Recognition of a Trichomonas vaginalis thioredoxin family protein by an antibody Fv

A surface that mixes exposed nonpolar groups with charges poses a double problem: a binder must cover the former without stripping the latter of water and leaving them unpaired. The site on this thioredoxin family protein from Trichomonas vaginalis was such a surface, with a tryptophan, a proline and several aliphatic side chains among acidic, basic and amide groups.

Target sequence: MKEDPAVKTFKGTFEELKALVQQSHKLFVVDFFANWAIPSKRLLPHLSEIAKEHPDVEVIRIDIDKNEDISDHYQIVSVPHIKLLKSVTNNDFMEVAFVNGCQPDAIRSKIAQFN

Starting antibody Fv: VH: EVKLEESGGGLVQPGGSMKLSCAASGFPDGIKQADWVRQSPEKGLEWVAEIVRLGRRIAIHYAESVKGRFTVSRDDSKSSVYLQMNSLRAEDTGIYYCSGENQQYWGQGTLVTVSA VL: QVVLTQSPGIMSASPGEKVTITCSASSSVDEVYWFQQKPGTSPKLWIYSTDYLASGVPARFRGSGSGTSYSLTISRMEAEDAATYYCQQVSPTYKTFGGGTKLEIK

In silico complex, binder last:
Amino acid sequence: MKEDPAVKTFKGTFEELKALVQQSHKLFVVDFFANWAIPSKRLLPHLSEIAKEHPDVEVIRIDIDKNEDISDHYQIVSVPHIKLLKSVTNNDFMEVAFVNGCQPDAIRSKIAQFN
Amino acid sequence: EVKLEESGGGLVQPGGSMKLSCAASGFPDGIKQADWVRQSPEKGLEWVAEIVRLGRRIAIHYAESVKGRFTVSRDDSKSSVYLQMNSLRAEDTGIYYCSGENQQYWGQGTLVTVSA
Amino acid sequence: QVVLTQSPGIMSASPGEKVTITCSASSSVDEVYWFQQKPGTSPKLWIYSTDYLASGVPARFRGSGSGTSYSLTISRMEAEDAATYYCQQVSPTYKTFGGGTKLEIK
């Protein structure tokens, strides 16, 4: 599959992710994925479409096998698992929604609700 | 080359125990996800259990029909997945398959017969 | 727990005929997988995520559906397509197979 520049793979630590979300002020759609999982592979082109539909949203992916500290922090138990993250006023960011599995329209719904 | 090989099947009496093994080879980073699926003429294909390595976490799920009687486990140093079957019943009779990475790879199956 | 009902249980088709096998779910599911199995062999993933063909599957196969109604279609039956086909749903904590459809060549 050809990598889409609209959907970047995040490779930093949890603290770097936290800073990225806080600095951006955008809604983040974060796909926790595994390369071996068919539903994760199937979701990627849909995420590319979603990113193009919503240039005001940041869409990123995190490989759970290569980012074990982030995966442990969020206690990921299925892939794909999609979290919507947003900066909040009390010096934090929060998960405002999530989607389990390859459900592009559910992701679009959550974006409409929380963007 | 990815390969899955089941072993450990055979004849066992009701109430008995048996342990199946699935040897996985050819996975560059080791097998991450595996299922046990069984098949009988009466029921066709029936999912039994799943074991998944997600980062450092292990997720395990069982079919309701086997909960409390079957235990799935893995030994990543041996690239192997196991199914411990206890309190076996006639209805557990079937060919047991190991499948991997969202059922993209399947072994040849091993026959389990539960009969008095 | 989602129940998948396949129809028909057994069918025959002549070479060149269009074949449709259905899979009905007791409640809405997001997608269905299909497996092909020939006697004496292991199942093979045939169609994944409702409408994507697995590697090596002939283009005459098509998957479709949504909600509670899914199907596998062969546009033109070939002798090699004779097999049993199973549909499957996958939830985060369990998986369910349909009862299978045995497809025979006339």
């Amino acid at each position: 599959m050809k990598e889409d520049p609209a959907v970047k793979t995040f490779k930093g630590t949890f603290e770097e992710l936290k800073a990225l979300v806080q600095q951006s002020h955008k809604l983040f759609v974060v796909d926790f994925f595994a390369n071996w999982a068919i539903p994760s592979k199937r979701l990627l082109p849909h995420l590319s479409e979603i990113a193009k539909e919503h240039p005001d949203v940041e869409v990123i992916r995190i490989d759970i096998d290569k980012n074990e500290d982030i995966s442990d922090h969020y206690q990921i138990v299925s892939v794909p698992h999609i979290k919507l993250l947003k900066s909040v006023t009390n010096n934090d960011f929060m998960e405002v929604a999530f989607v389990n599995g390859c459900q592009p329209d559910a992701i679009r719904s959550k974006i409409a609700q929380f963007n | 080359e990815v390969k899955l090989e089941e072993s450990g099947g055979g004849l066992v009496q009701p109430g008995g125990s048996m342990k199946l093994s699935c040897a996985a080879s050819g996975f560059p980073d080791g097998i991450k996800q595996a299922d046990w699926v069984r098949q009988s003429p009466e029921k066709g294909l029936e999912w039994v259990a799943e074991i998944v390595r997600l980062g450092r976490r292990i997720a395990i799920h069982y079919a309701e029909s086997v909960k409390g009687r079957f235990t799935v486990s893995r030994d990543d140093s041996k690239s192997s997945v196991y199914l411990q079957m206890n309190s076996l019943r006639a209805e557990d009779t079937g060919i047991y398959y190991c499948s991997g990475e969202n059922q993209q790879y399947w072994g040849q199956g091993t026959l389990v017969t539960v009969s008095a | 727990q989602v129940v998948l009902t396949q129809s028909p249980g057994i069918m025959s088709a002549s070479p060149g005929e269009k074949v449709t096998i259905t899979c009905s779910a007791s409640s809405s599911v997001d997608e269905v997988y299909w497996f092909q199995q020939k006697p004496g062999t292991s199942p093979k993933l045939w169609i994944y995520s409702t409408d994507y063909l697995a590697s090596g599957v002939p283009a005459r196969f098509r998957g479709s559906g949504s909600g509670t109604s899914y199907s596998l279609t062969i546009s033109r039956m070939e002798a090699e397509d004779a097999a049993t086909y199973y549909c499957q749903q996958v939830s985060p904590t369990y998986k369910t197979f349909g009862g299978g459809t045995k497809l025979e060549i006339k």

Every effect reported here rested on a computed assessment of a predicted interface, so neither structures nor outcomes were measured. Numbering is sequential along each chain and follows no antibody convention.

In the starting model, heavy-chain K32, Q33, V52, L54 and E101 gathered around target W36. CDR-H2 also reached target E68 and D72, CDR-H3 met target I38, and the light chain lay against target R42. Each mutant was compared with the reference, the best design so far, which was initially this Fv.

Heavy-chain K32->N with L54->W underperformed in silico. Both original residues had touched target W36, and the leucine also lay against target I64, V77 and V79. The mutant could not be placed reliably, so crowding by the larger indole remained a conjecture.

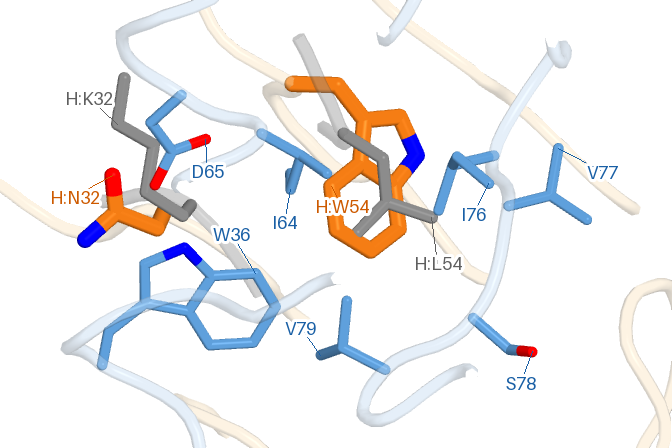
Heavy-chain L54->W and K32->N near target W36, I64 and V77, with old side chains gray, new ones orange and target residues blue. Each close-up shows one of several predicted models, with close polar atoms joined by dashes; the description keeps to bonds found in a majority of the models.

Heavy-chain N102->W with light-chain S49->R was computed to be strongly unfavorable. The asparagine, in CDR-H3, had hydrogen-bonded to the backbone of target I38, while the serine, in CDR-L2, had touched target R42. No dependable pose emerged. Excess bulk near the backbone and repulsion between arginines were both plausible causes.

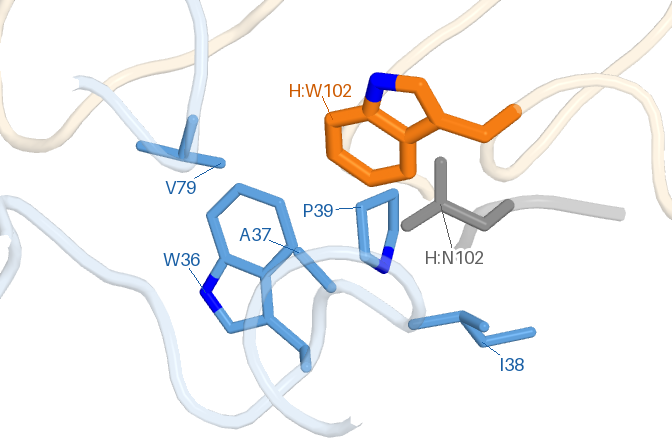
Heavy-chain N102->W near target W36, I38 and P39.

With heavy-chain R57->W and light-chain S49->N, predicted affinity decreased sharply. The replaced residues had rested on target Q75 and R42, respectively. The new complex was too uncertain to show which edit was responsible.

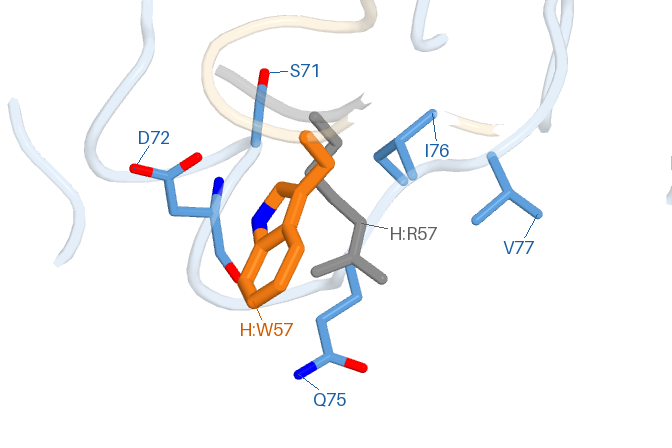
Heavy-chain R57->W near target D72, Q75 and V77.

Heavy-chain Q33->M and Q104->V left predicted affinity essentially unchanged. Methionine packed against target W36 as glutamine had, whereas valine gave up the contact with target I38. Heavy-chain N102 gained a hydrogen bond to the target W36 backbone, perhaps offsetting that loss. Neither edit was kept.

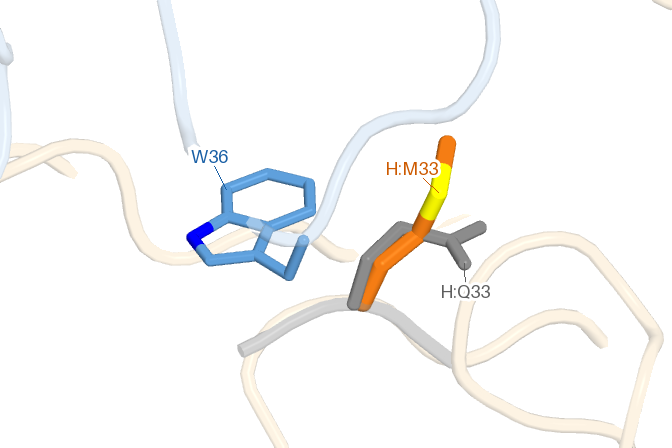
Heavy-chain Q33->M beside target W36.

The heavy-chain pair G55->V and R56->H was expected to reduce affinity greatly. In CDR-H2, the glycine had made a backbone hydrogen bond to target D65, and the arginine had formed salt bridges with target E68 and D72. The mutant had no trustworthy pose. Because glycine permits backbone angles that valine resists, distortion of the loop was one possibility.

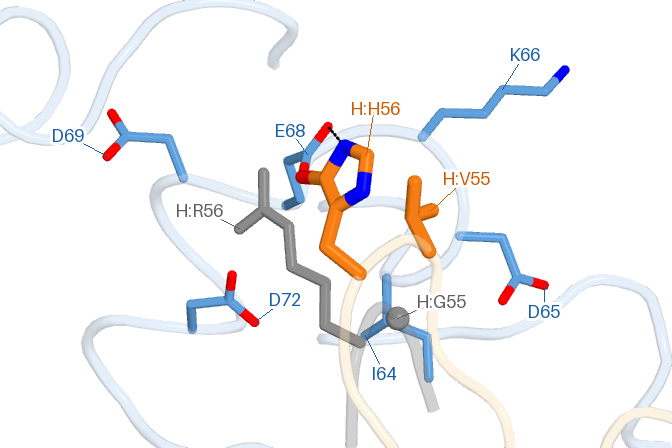
Heavy-chain G55->V and R56->H near target D65, E68 and D72.

Heavy-chain R56->V with R57->H was computed to be roughly neutral and was not retained. Valine lost the salt bridges but still touched target E68 and D72, and it made a backbone hydrogen bond to target S71. Histidine kept the target Q75 contact and bonded to the backbone of target S71 and D72. The charge at heavy-chain position 56 thus appeared replaceable.

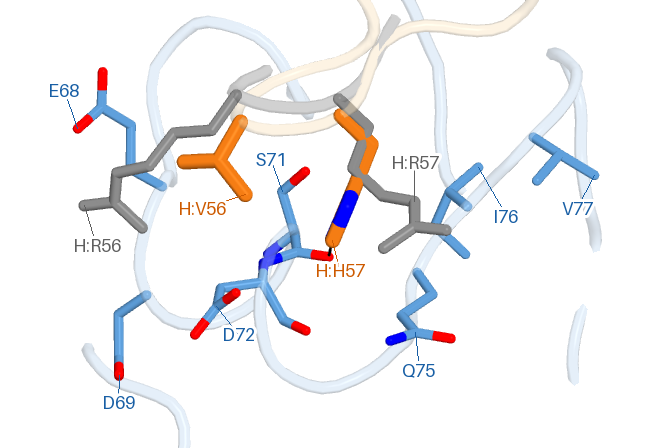
Heavy-chain R56->V and R57->H near target E68, S71, D72 and Q75.

Heavy-chain K32->R with L54->R underperformed badly in silico. The packing of lysine and leucine around target W36 gave way to an unresolved arrangement. Putting a charge among the leucine's nonpolar partners probably carried a desolvation cost, although that edit was not isolated.

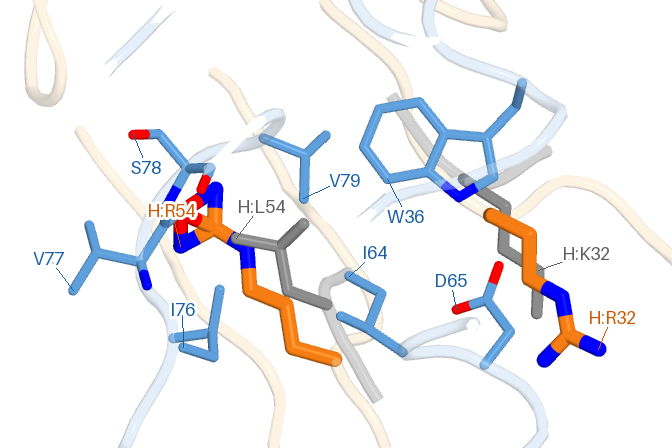
Heavy-chain K32->R and L54->R near target W36, I64 and V79.

For heavy-chain L54->Y with R57->W, predicted affinity stayed about level, and the reference stood. Tyrosine kept the leucine's partners and added target I76 and S78, while tryptophan extended from target Q75 to V77. Heavy-chain D29 gained a salt bridge to target K66 as heavy-chain R56 lost its bridge to target E68. Aromatic rings could therefore fit here, but broader contact brought no evident benefit.

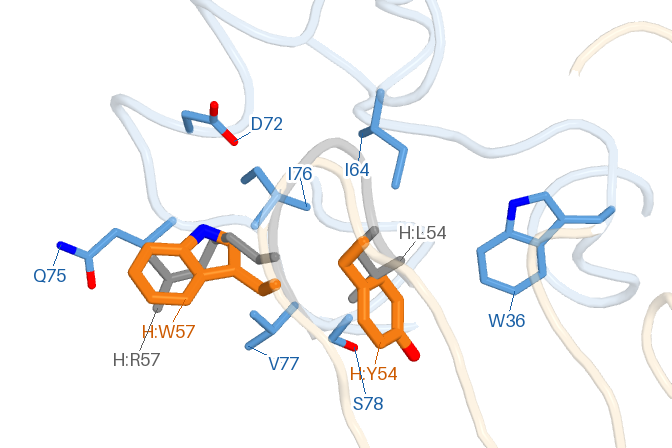
Heavy-chain L54->Y and R57->W near target W36, Q75, V77 and S78.

With heavy-chain R56->S and N102->T, predicted affinity increased greatly, and this mutant became the reference. Serine gave up the salt bridges but still met target E68, with a backbone hydrogen bond. Threonine exchanged the asparagine's contacts at target I38 for packing on target P39. Heavy-chain R57 gained a bond to the target I76 backbone and light-chain Y48 reached target P39, although heavy-chain L54 left target W36 and V79. The smaller side chains may have let the Fv settle differently, but neither edit could be credited alone.

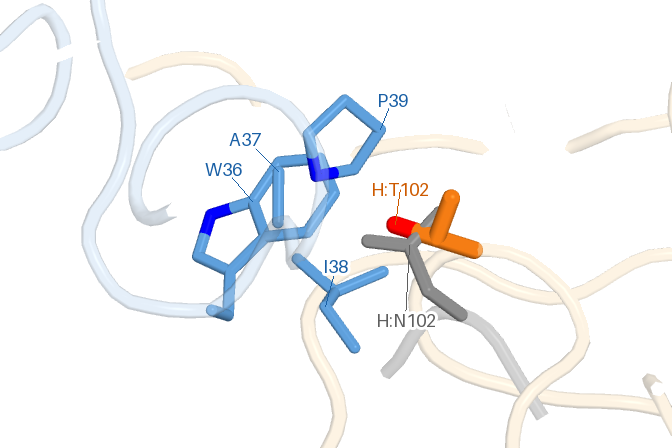
Heavy-chain N102->T near target W36, A37, I38 and P39.

Light-chain S49->T with Y52->P was computed to be highly unfavorable. The CDR-L2 tyrosine had lain against target R42 and C102 and hydrogen-bonded to target H46, whereas proline retained only R42. Threonine touched target P39 and R42, where serine had merely grazed the surface, and light-chain D51 gained a salt bridge to R42. These gains apparently could not replace the tyrosine's contacts or the lost packing of light-chain Y48 on target P39.

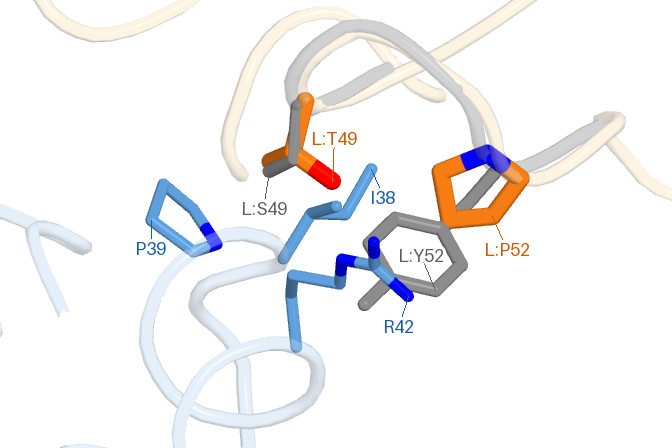
Light-chain S49->T and Y52->P near target I38, P39 and R42, with the old binder superposed on the new pose.

Heavy-chain T102->N with light-chain D30->L was expected to reduce affinity substantially. The restored asparagine only brushed target residues W36 to P39, losing the threonine's packing on the proline. In CDR-L1, leucine touched target Q103 as aspartate had, while elsewhere light-chain Y52 lost its bond to target H46. This suggested that threonine mattered, though a cost from leucine could not be excluded.

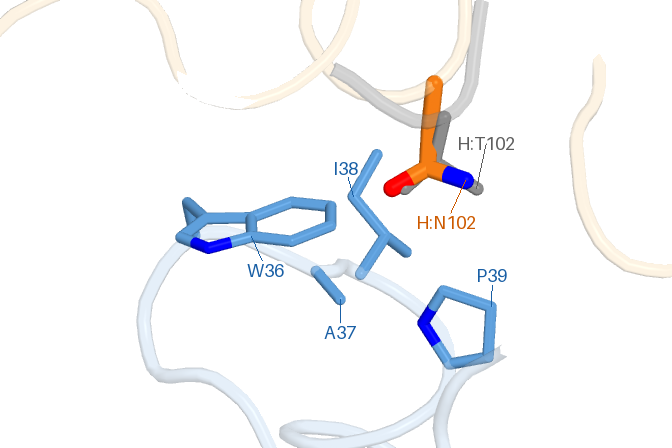
Heavy-chain T102->N beside target W36, A37, I38 and P39.

Heavy-chain R57->K with light-chain Y52->W underperformed the reference in silico. Arginine had bonded to the backbone of target S71 and I76 and formed a salt bridge with target D72. Lysine scarcely reached the surface, suggesting that charge alone could not stand in for the guanidinium group's spread of hydrogen-bond donors. Tryptophan kept target R42 but lost target H46 and C102, offering another explanation.

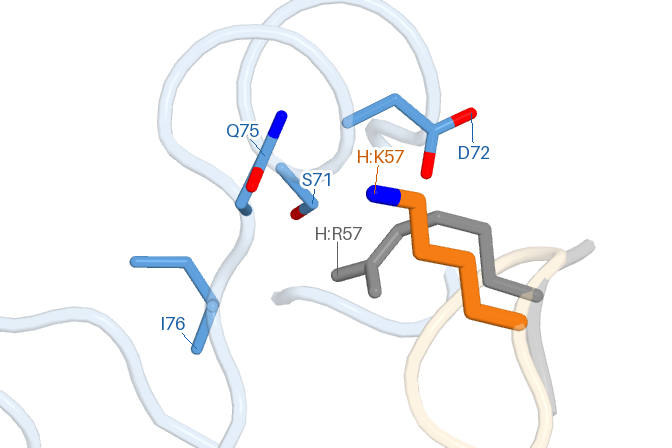
Heavy-chain R57->K near target S71, D72, Q75 and I76.

Heavy-chain I31->L with T102->V was expected to enhance affinity, and both edits were carried into the reference. Valine, which has a methyl in place of threonine's hydroxyl, extended the packing from target P39 to W36 and A37. Heavy-chain R57 also settled against target I76, while heavy-chain S56 lost its backbone bond to target E68. A better nonpolar match was the likely cause. Neither side chain at heavy-chain position 31 made lasting contact, but an indirect effect remained possible.

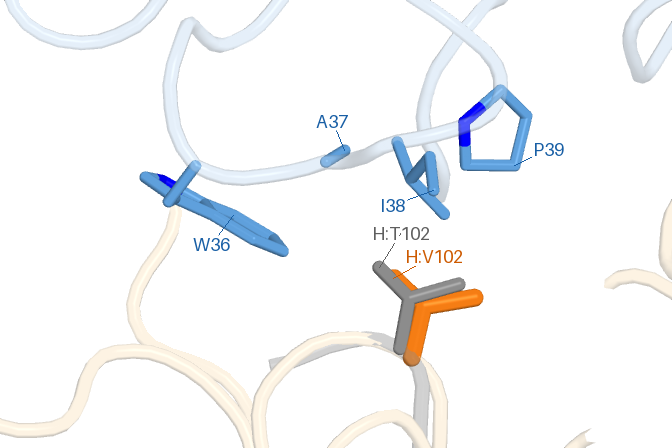
Heavy-chain T102->V beside target W36, A37 and P39.

On introducing heavy-chain V102->L and light-chain D30->S, predicted affinity decreased. Leucine met the same target residues as valine, serine nearly lost the aspartate's contact with target Q103, and heavy-chain R57 no longer packed against target I76. Either the longer leucine shifted the fit or the shorter serine weakened it, and the contacts did not settle the matter.

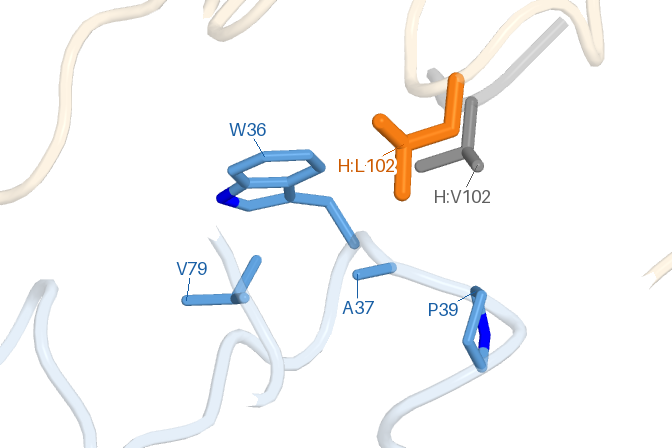
Heavy-chain V102->L near target W36, A37, P39 and V79.

Heavy-chain Q103->M with light-chain Y52->F was computed to be unfavorable. The heavy-chain position had no stable target contact before or after. Phenylalanine touched target R42, H46, C102 and P104 but lacked the hydroxyl that had bonded to H46. Light-chain D30 and P92 also parted from target Q103 and N100, respectively. Wider ring packing seemingly did not repay these losses.

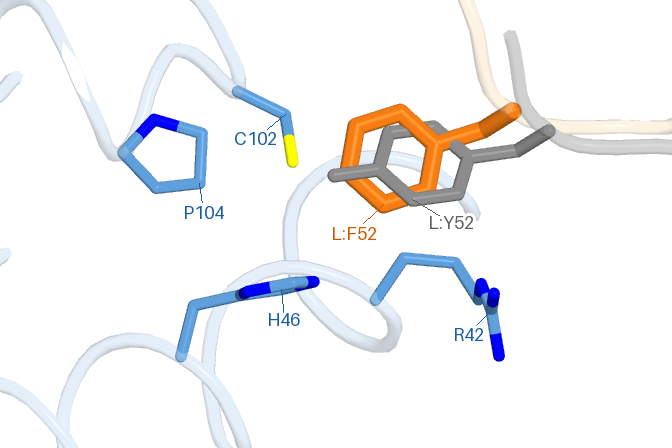
Light-chain Y52->F near target R42, H46, C102 and P104.

The best design overall carried heavy-chain I31->L, R56->S and N102->V, with the light chain unchanged. It far outperformed the starting Fv in silico, and its interface was predicted with moderate confidence.

Final sequence: VH: EVKLEESGGGLVQPGGSMKLSCAASGFPDGLKQADWVRQSPEKGLEWVAEIVRLGSRIAIHYAESVKGRFTVSRDDSKSSVYLQMNSLRAEDTGIYYCSGEVQQYWGQGTLVTVSA VL: QVVLTQSPGIMSASPGEKVTITCSASSSVDEVYWFQQKPGTSPKLWIYSTDYLASGVPARFRGSGSGTSYSLTISRMEAEDAATYYCQQVSPTYKTFGGGTKLEIK

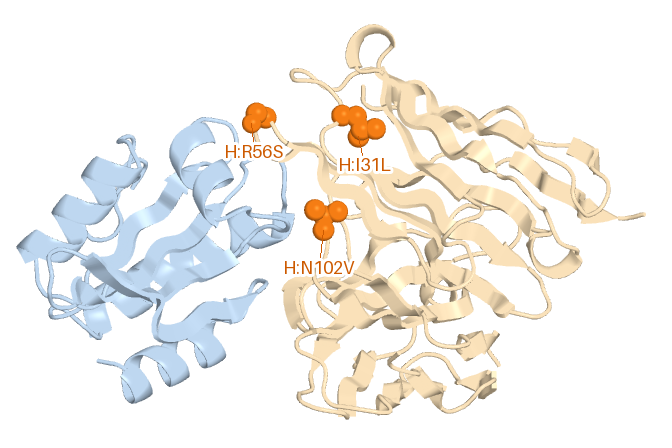
The whole final complex, with the target pale blue, the binder pale orange and side chains that differ from the start as orange spheres.

Because edits came in pairs, the preferences of this target remained inferences. The predictions favored a compact, branched side chain at heavy-chain position 102, with valine against target W36, A37 and P39 in the best design. Heavy-chain K32, Q33, V52 and L54 completed the cover of target W36, and position 54 suited leucine or tolerated tyrosine. Near target E68 and D72, a small serine sufficed at heavy-chain position 56, while heavy-chain R57 supplied a salt bridge and hydrogen bonds to the target backbone. In the light chain, the models favored Y48 over target I38 and P39, D30 beside target Q103, and Y52 with its hydroxyl bonded to target H46.

The predictions disfavored mutants that replaced light-chain D30, S49 or Y52, or heavy-chain K32 or G55. They also disfavored those carrying arginine at heavy-chain position 54, lysine at 57, or leucine or tryptophan at 102. Throughout, close nonpolar fit and well-placed hydrogen bonds appeared to serve predicted affinity better than added bulk or extra salt bridges.